# A nanobody against the helical face of a hemerythrin-like protein

The surface covered by this nanobody was formed by neighbouring helices and a short loop of a bacterial hemerythrin-like metal-binding protein. It combined a methionine and a tryptophan with polar and acidic side chains. Structures and outcomes alike came from computation, and nothing was measured at the bench.

Target sequence: MAIQWDQSLSVGIDEIDNQHKELFSRVNALLDACNQGKGKQVVGEIIDFLGDYVVTHFGAEERYMQQYGYPDYDAHKAMHDGFIDSFSELKKKFESEGPGIQLVLLTNRTVVDWLINHIGNTDKALGGFLKTKM

Starting nanobody: QVQLVETGGGLVQPGGSLRLSCTASGFTVSSYVMTWYRQAPGKQRELVAVIQDYNGFTNYTDSVRGRFTISRDNTKNMVYLQMNSLKPEDTAVYYCNVIGNDSWGQGTQVTVSS

The predicted pose of the binder on its target:
Amino acid sequence: MAIQWDQSLSVGIDEIDNQHKELFSRVNALLDACNQGKGKQVVGEIIDFLGDYVVTHFGAEERYMQQYGYPDYDAHKAMHDGFIDSFSELKKKFESEGPGIQLVLLTNRTVVDWLINHIGNTDKALGGFLKTKM
Amino acid sequence: QVQLVETGGGLVQPGGSLRLSCTASGFTVSSYVMTWYRQAPGKQRELVAVIQDYNGFTNYTDSVRGRFTISRDNTKNMVYLQMNSLKPEDTAVYYCNVIGNDSWGQGTQVTVSS
């Protein structure tokens, strides 16, 4: 399933919205590679590419939260940390089982569904706060 | 208007269990990240648990991991904290909240002593 960023997902901060678009692009690259039957090495490189950017993006949001004294920093970071753990488990399962339908199902549940919900609830709250400070 | 009412606290012996409840009004708990915090005397309020009921995503502070479980009942618009294997250091006032809300309820006192 390809995911598409649209304006309903905007959090009102350009840097964060652009990073969300990049995340969606990298998730789509993973889903596309699996659907095209790409081999383990290619899919593994895409998983790493996505994971590196998740860390970069979460770091950027956390720096905004610290810079402006976001009251819900601890809860927001706990969601990020929980996702990192879940993504690590997805990567371990990929390493043991290779690409295939199970990886596609895990990506949709662990990454796609989480990102949409996180953006729509948690990141929008951050965006609303940041707009009052910037 | 957002309101959160915590109940279920009490006095319990070390190793005992309690289940805290949080009744929410003014919003739907299933649509937001819900939290439990606690504040011991003389200490800052600290995060205990967080839930976003999307594929079972929860997280916990390290001192309670494996002992406490956050959950929710969407039909009753309630959030729970099941606390097992309670220790004296878990003694605190416990508060639930929703991300983005600055207002705190009265909380519910949990006291763990012999």
């Amino acid at each position: 399933m390809a995911i598409q960023w649209d304006q309903s997902l905007s959090v009102g901060i350009d840097e964060i919205d652009n990073q969300h678009k990049e995340l969606f692009s990298r998730v789509n690259a993973l889903l596309d590679a699996c659907n095209q039957g790409k081999g383990k090495q290619v899919v593994g490189e895409i998983i790493d590419f996505l994971g590196d950017y998740v860390v970069t993006h979460f770091g950027a949001e956390e720096r905004y939260m610290q810079q402006y004294g976001y009251p819900d920093y601890d809860a927001h970071k706990a969601m990020h940390d929980g996702f990192i753990d879940s993504f690590s488990e997805l990567k371990k399962k990929f390493e043991s089982e290779g690409p295939g339908i199970q990886l596609v199902l895990l990506t949709n549940r662990t990454v796609v569904d989480w990102l949409i919900n996180h953006i729509g609830n948690t990141d929008k709250a951050l965006g609303g706060f940041l707009k009052t400070k910037m | 208007q957002v309101q959160l009412v915590e109940t279920g606290g009490g006095l319990v012996q070390p190793g005992g269990s309690l289940r805290l409840s949080c009744t929410a009004s003014g919003f739907t708990v299933s649509s937001y990240v819900m939290t439990w915090y606690r504040q011991a005397p003389g200490k800052q309020r600290e995060l205990v648990a967080v839930i976003q009921d999307y594929n079972g995503f929860t997280n916990y502070t390290d001192s309670v991991r494996g002992r406490f479980t956050i959950s929710r009942d969407n039909t009753k618009n309630m959030v729970y904290l099941q606390m097992n294997s309670l220790k004296p250091e878990d003694t605190a006032v416990y508060y639930c909240n929703v991300i983005g809300n600055d207002s705190w309820g009265q909380g519910t006192q949990v006291t763990v002593s012999s």

Numbering is sequential along each chain, with no antibody scheme. Three-letter names such as Met79 denote target residues, while binder residues are spelled out. Each trial was made on, and compared with, the best design so far, called the template.

## CDR2 and the helix carrying Asn117

The first trial changed aspartate 53 to asparagine, in CDR2, and brought a large predicted gain. The aspartate had made no lasting contact, whereas the asparagine hydrogen-bonded to the backbone of Asn117 and rested against Asn117 and Asn121. An amide can donate a hydrogen bond where a carboxylate cannot, which probably explains the difference. This design became the template.

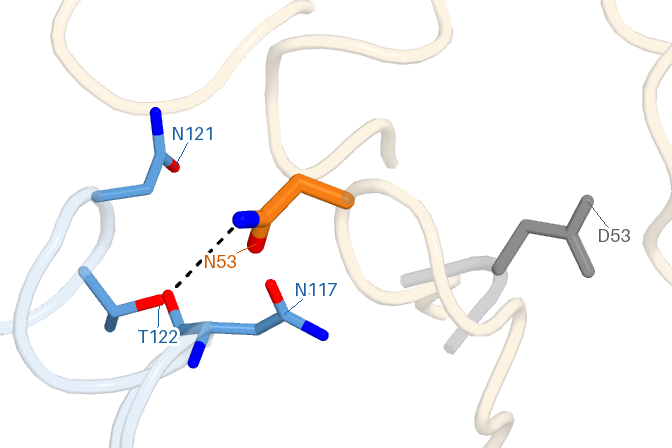
Aspartate 53 to asparagine near Asn117, Asn121 and Thr122, with the old binder laid onto the new pose, the old side chain gray, the new orange and target residues blue. In every panel, a dashed line is a polar contact in that particular model; the text goes by what most predictions agree on, which may be fewer bonds.

Next came glutamine 52 to asparagine, asparagine 53 to arginine and asparagine 59 to glutamine, for a large predicted loss. The original residues had hydrogen-bonded to the backbone at Trp114, Asn117 and Ala78, respectively. With all of them altered, no reliable pose emerged, and no single substitution could be blamed.

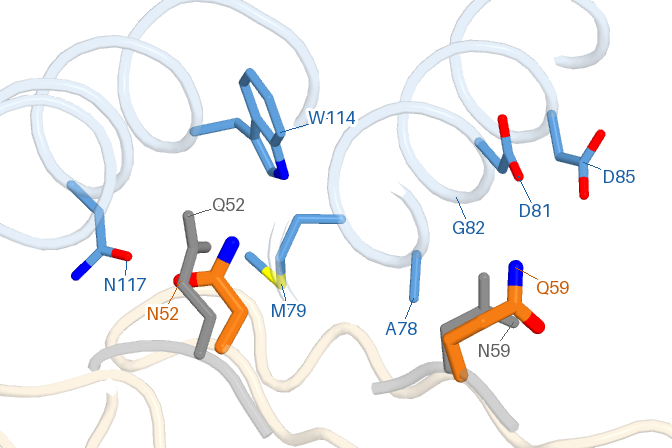
Glutamine 52 to asparagine and asparagine 59 to glutamine, with Ala78, Met79, Trp114 and Asn117.

Glutamine 52 to methionine, alone, gave a predicted loss. Methionine kept the packing against Met79, Trp114 and Asn117 and added His118, but could not replace the hydrogen bond to Trp114. Asparagine 53 also lost its bond to Asn117, and a new one from tyrosine 54 to Asp113 apparently did not compensate.

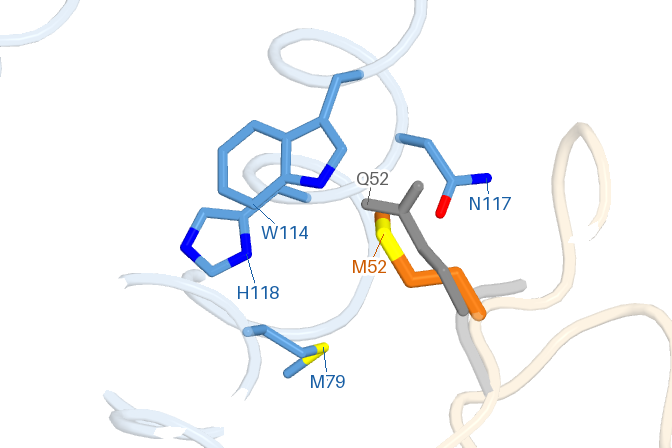
Glutamine 52 to methionine among Met79, Trp114, Asn117 and His118.

Combining tyrosine 32 to asparagine, glutamine 52 to methionine and phenylalanine 57 to tryptophan produced a large predicted loss. Position 32, in CDR1, only grazed Asn121 either way. Phenylalanine 57 had lain against Gly82, Phe83 and Trp114, but the tryptophan met Ser86 instead, perhaps too bulky for the old site. Asparagine 53 again let go of Asn117.

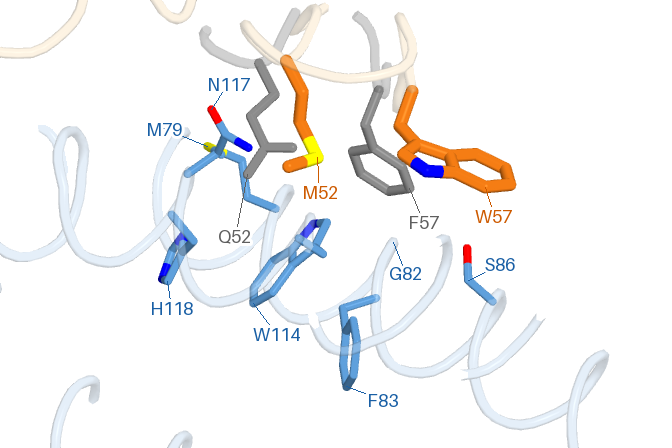
Glutamine 52 to methionine and phenylalanine 57 to tryptophan, with Met79, Phe83, Ser86 and Trp114.

## CDR3 and the Asp72 loop

A large predicted loss followed isoleucine 99 to phenylalanine, in CDR3. The ring reached beyond Asp72 to Ala75, His76, Met79 and Thr122, yet serine 31 lost its backbone hydrogen bond to Asn121 and valine 50 left Met79. The added bulk may have levered other parts of the binder out of place.

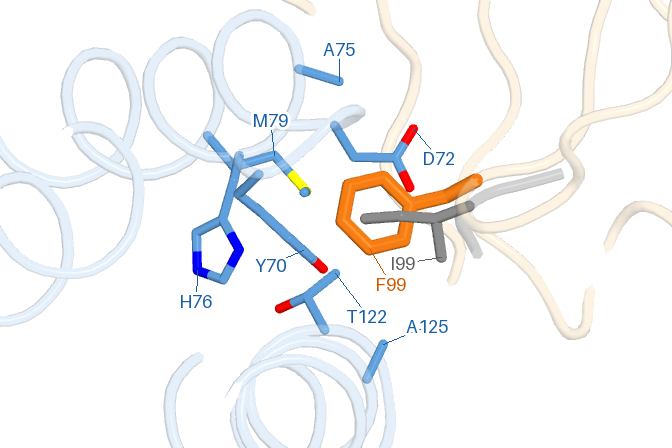
Isoleucine 99 to phenylalanine beside Asp72, Ala75, His76, Met79 and Thr122.

Isoleucine 99 to valine registered as a predicted loss. Both side chains leaned on Asp72, so the contacts offered no explanation, though the shorter valine may have filled the space less well.

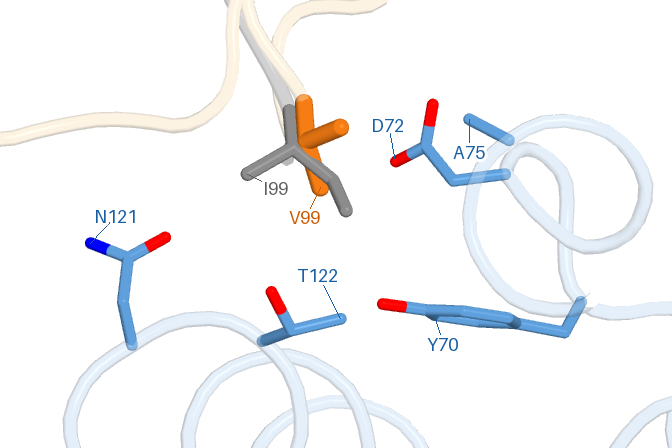
Isoleucine 99 to valine near Tyr70, Asp72 and Ala75.

## The patch around Trp114

Tyrosine 32 to asparagine, glutamine 52 to methionine and phenylalanine 57 to proline together earned a predicted gain. Position 32 still only brushed Asn121. Methionine 52 nestled against Met79, Trp114 and His118, proline 57 touched Trp114, and asparagine 53 kept its hydrogen bond. This design differed from the fourth trial only at 57, so proline clearly outdid tryptophan in this setting, perhaps because its compact, rigid ring steadied CDR2. All three substitutions entered the template.

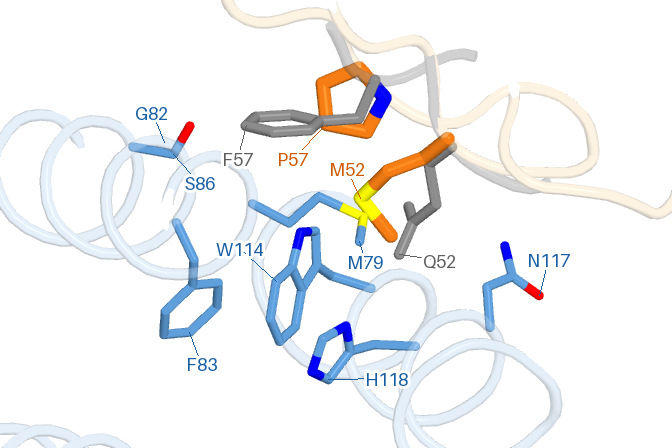
Glutamine 52 to methionine and phenylalanine 57 to proline, with Met79, Gly82, Trp114 and His118.

Asparagine 32 to tyrosine, methionine 52 to asparagine and proline 57 to phenylalanine led to a large predicted loss. The short asparagine 52 reached only Met79, and phenylalanine 57 sat against Met79 and Gly82. Neither touched Trp114 any longer, and asparagine 53 lost its bond to Asn117, both plausible costs.

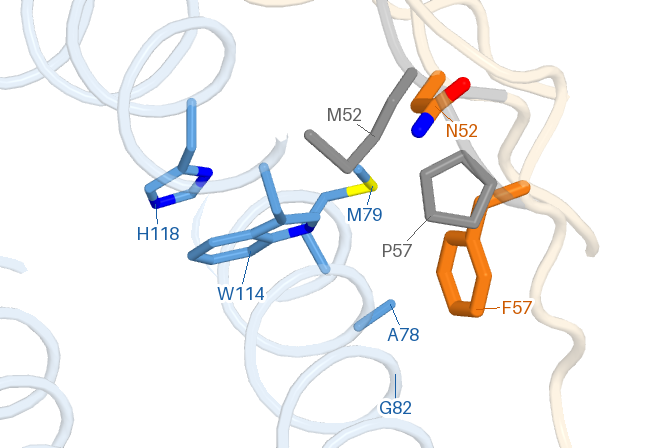
Methionine 52 to asparagine and proline 57 to phenylalanine, with Met79, Gly82, Trp114 and His118.

With methionine 52 to leucine, proline 57 to isoleucine and isoleucine 99 to valine, the predicted loss was large. The nanobody adopted a different pose, with leucine 52 on Val104 and Asn108 and isoleucine 57 at the target's N-terminus. Hydrophobic character alone did not seem enough to hold the original site.

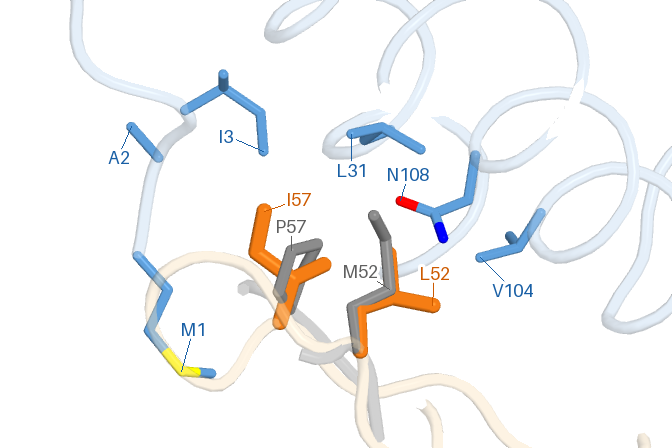
Methionine 52 to leucine and proline 57 to isoleucine near Met1, Ile3, Val104 and Asn108, with the old binder laid onto the new pose.

## The Met79 helix and its surroundings

Serine 31 to arginine, threonine 35 to arginine and valine 50 to leucine caused a large predicted loss. Serine 31 had bonded through its backbone to Asn121, threonine 35 had skimmed Ala75, and valine 50 had rested on Met79. No dependable pose remained, possibly because the larger side chains crowded the helices.

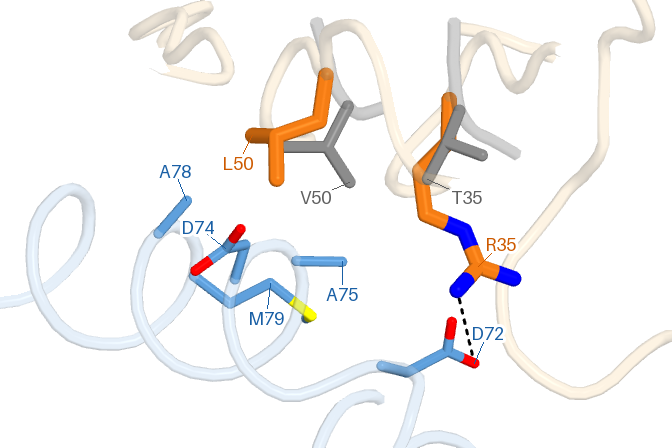
Valine 50 to leucine and threonine 35 to arginine facing Asp74, Ala75, Ala78 and Met79.

For threonine 35 to arginine, valine 50 to aspartate and isoleucine 99 to tyrosine, the result was a large predicted loss. Again the binder could not be placed with confidence. Charges beside nonpolar Ala75 and Met79, or a bulky ring at 99, could each have contributed.

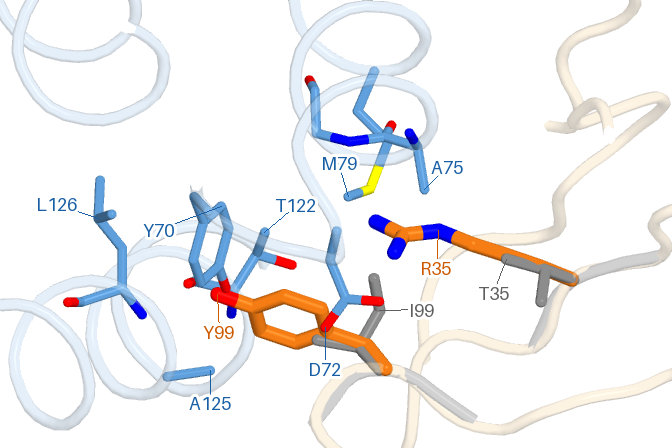
Isoleucine 99 to tyrosine and threonine 35 to arginine near Asp72, Ala75 and Met79, with the variant laid onto the earlier pose.

Aspartate 102 to proline, in CDR3, left predicted binding essentially unchanged. Neither residue made steady contact with the target, and the template kept its aspartate.

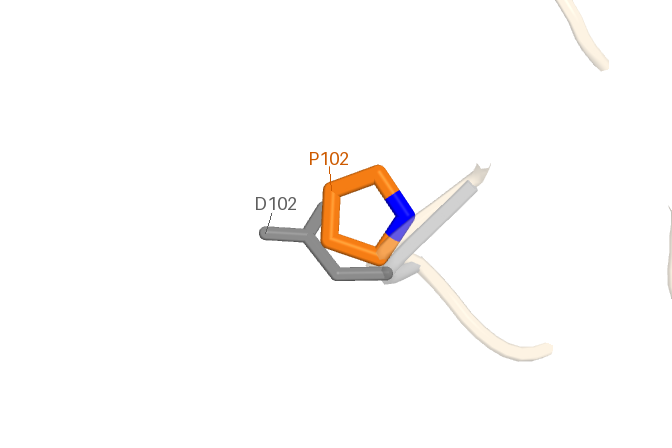
Aspartate 102 to proline, with no target residue close enough to draw.

Asparagine 32 to aspartate, valine 50 to proline and tyrosine 54 to lysine brought a large predicted loss. Positions 32 and 54 gave up their light contacts with Asn121 and Asn117. Proline 50 met Ala78 and Met79, but asparagines 53 and 59 lost their hydrogen bonds to the target's backbone. Proline may have distorted the strand leading into CDR2.

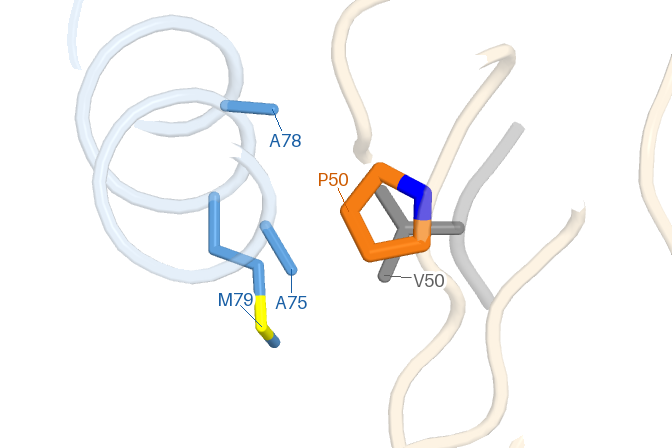
Valine 50 to proline against Ala75, Ala78 and Met79.

The trial of valine 33 to threonine, tyrosine 54 to arginine and asparagine 59 to leucine ended in a large predicted loss. Threonine 33 stayed on Met79 and added hydrogen bonds to Asn121 and Thr122, while position 54 remained peripheral. Leucine 59 traded the bond to Ala78 for packing against Ala78 and Met79. That trade may have been costly, but the contacts did not clearly explain so large a drop.

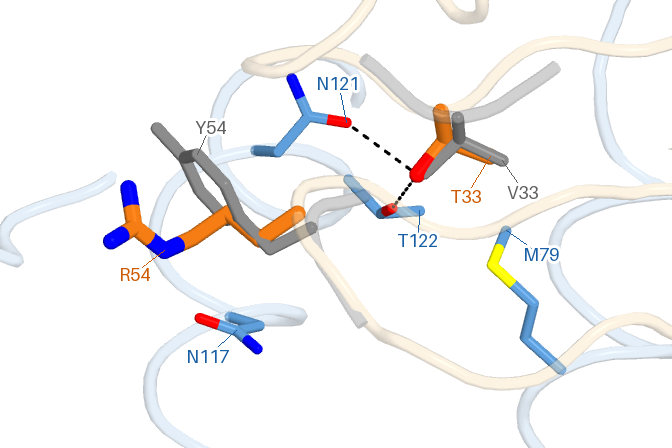
Valine 33 to threonine and tyrosine 54 to arginine, with Met79, Asn117, Asn121 and Thr122.

Changing isoleucine 99 to aspartate meant a large predicted loss. No trustworthy pose was found. A nonpolar side chain next to Asp72 had become a like charge, so repulsion was a likely cause.

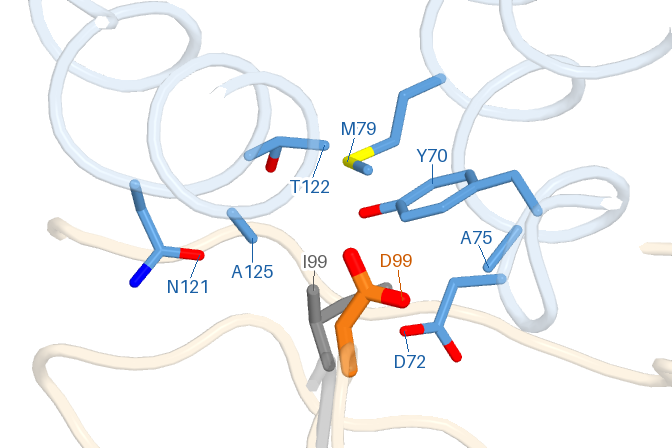
Isoleucine 99 to aspartate near Tyr70, Asp72 and Ala75, with the variant laid onto the earlier pose.

## The Asn117 and Asn121 edge

Returning asparagine 53 to aspartate incurred a large predicted loss. The aspartate hydrogen-bonded to Asn121 but gave up the bond to the Asn117 backbone and the accompanying packing. Mirroring the first trial, this supported the value of a neutral donor here.

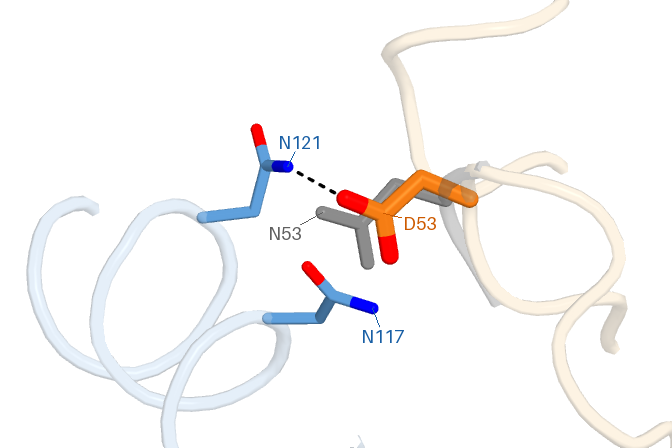
Asparagine 53 to aspartate beside Asn117 and Asn121.

Asparagine 53 to tyrosine, asparagine 59 to phenylalanine and glycine 100 to isoleucine yielded a large predicted loss. The original residues had hydrogen-bonded to Asn117, Ala78 and Asp72, respectively. Bulky replacements at all these sites left no credible pose, and their effects could not be separated.

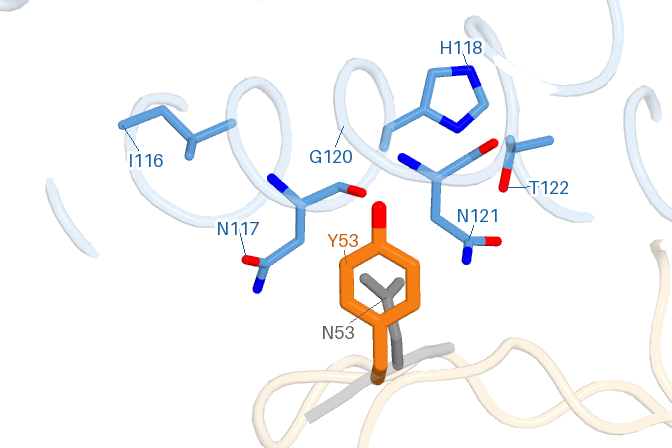
Asparagine 53 to tyrosine near Asn117, His118 and Asn121, with the variant laid onto the earlier pose.

Serine 31 to asparagine, asparagine 53 to lysine and asparagine 59 to serine came out as a large predicted loss. Serine 59 preserved the bond to Ala78. Lysine 53 kept the packing but bonded to Asn117 through its own backbone, and position 31 lost its bond to Asn121. These altered hydrogen bonds may have outweighed the retained contacts.

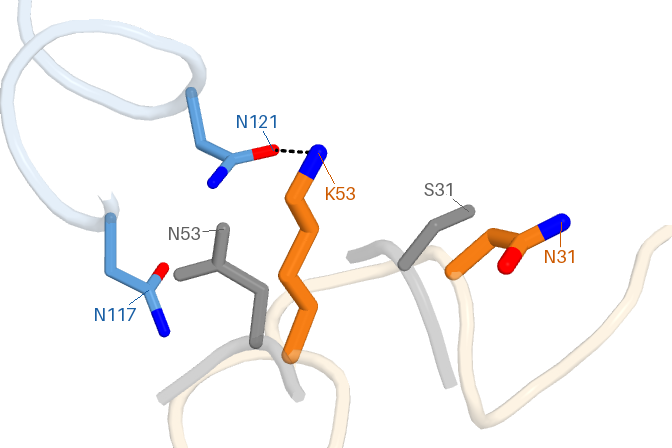
Asparagine 53 to lysine and serine 31 to asparagine, with Asn117 and Asn121.

## What this surface asks of a binder

The best design overall came from the seventh trial and carried asparagine 32, methionine 52, asparagine 53 and proline 57. It showed a large predicted gain over the start, with a confidently modelled interface.

Final nanobody: QVQLVETGGGLVQPGGSLRLSCTASGFTVSSNVMTWYRQAPGKQRELVAVIMNYNGPTNYTDSVRGRFTISRDNTKNMVYLQMNSLKPEDTAVYYCNVIGNDSWGQGTQVTVSS

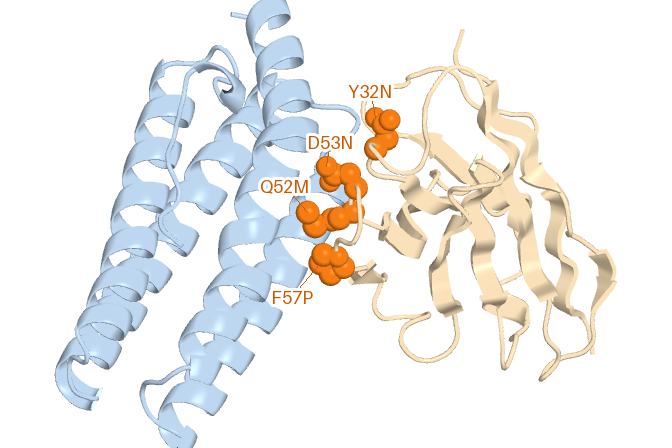
The whole final complex, with the target pale blue, the binder pale orange and side chains that differ from the start as orange spheres.

The predictions favored a nonpolar centre ringed by hydrogen bonds. Valines 33 and 50 covered Met79, and framework leucine 47 lay against Asp74 and Ala75. Methionine 52 and proline 57 met Trp114, although methionine was favored only together with the changes at 32 and 57.

The clearest predicted preferences were for asparagine at 53, donating to the Asn117 backbone, and for isoleucine at 99, where smaller, aromatic and acidic replacements all fared worse. Asparagine 59 bonded to Ala78, and the backbones of serine 31 and glycine 100 held Asn121 and Asp72, but these positions were never varied alone.

The predictions argued against aspartate at 53 or 99, tryptophan at 57 and, less certainly, bulk or charge at 35 and 50. They favored keeping the hydrogen bonds around the rim over adding contacts at their expense.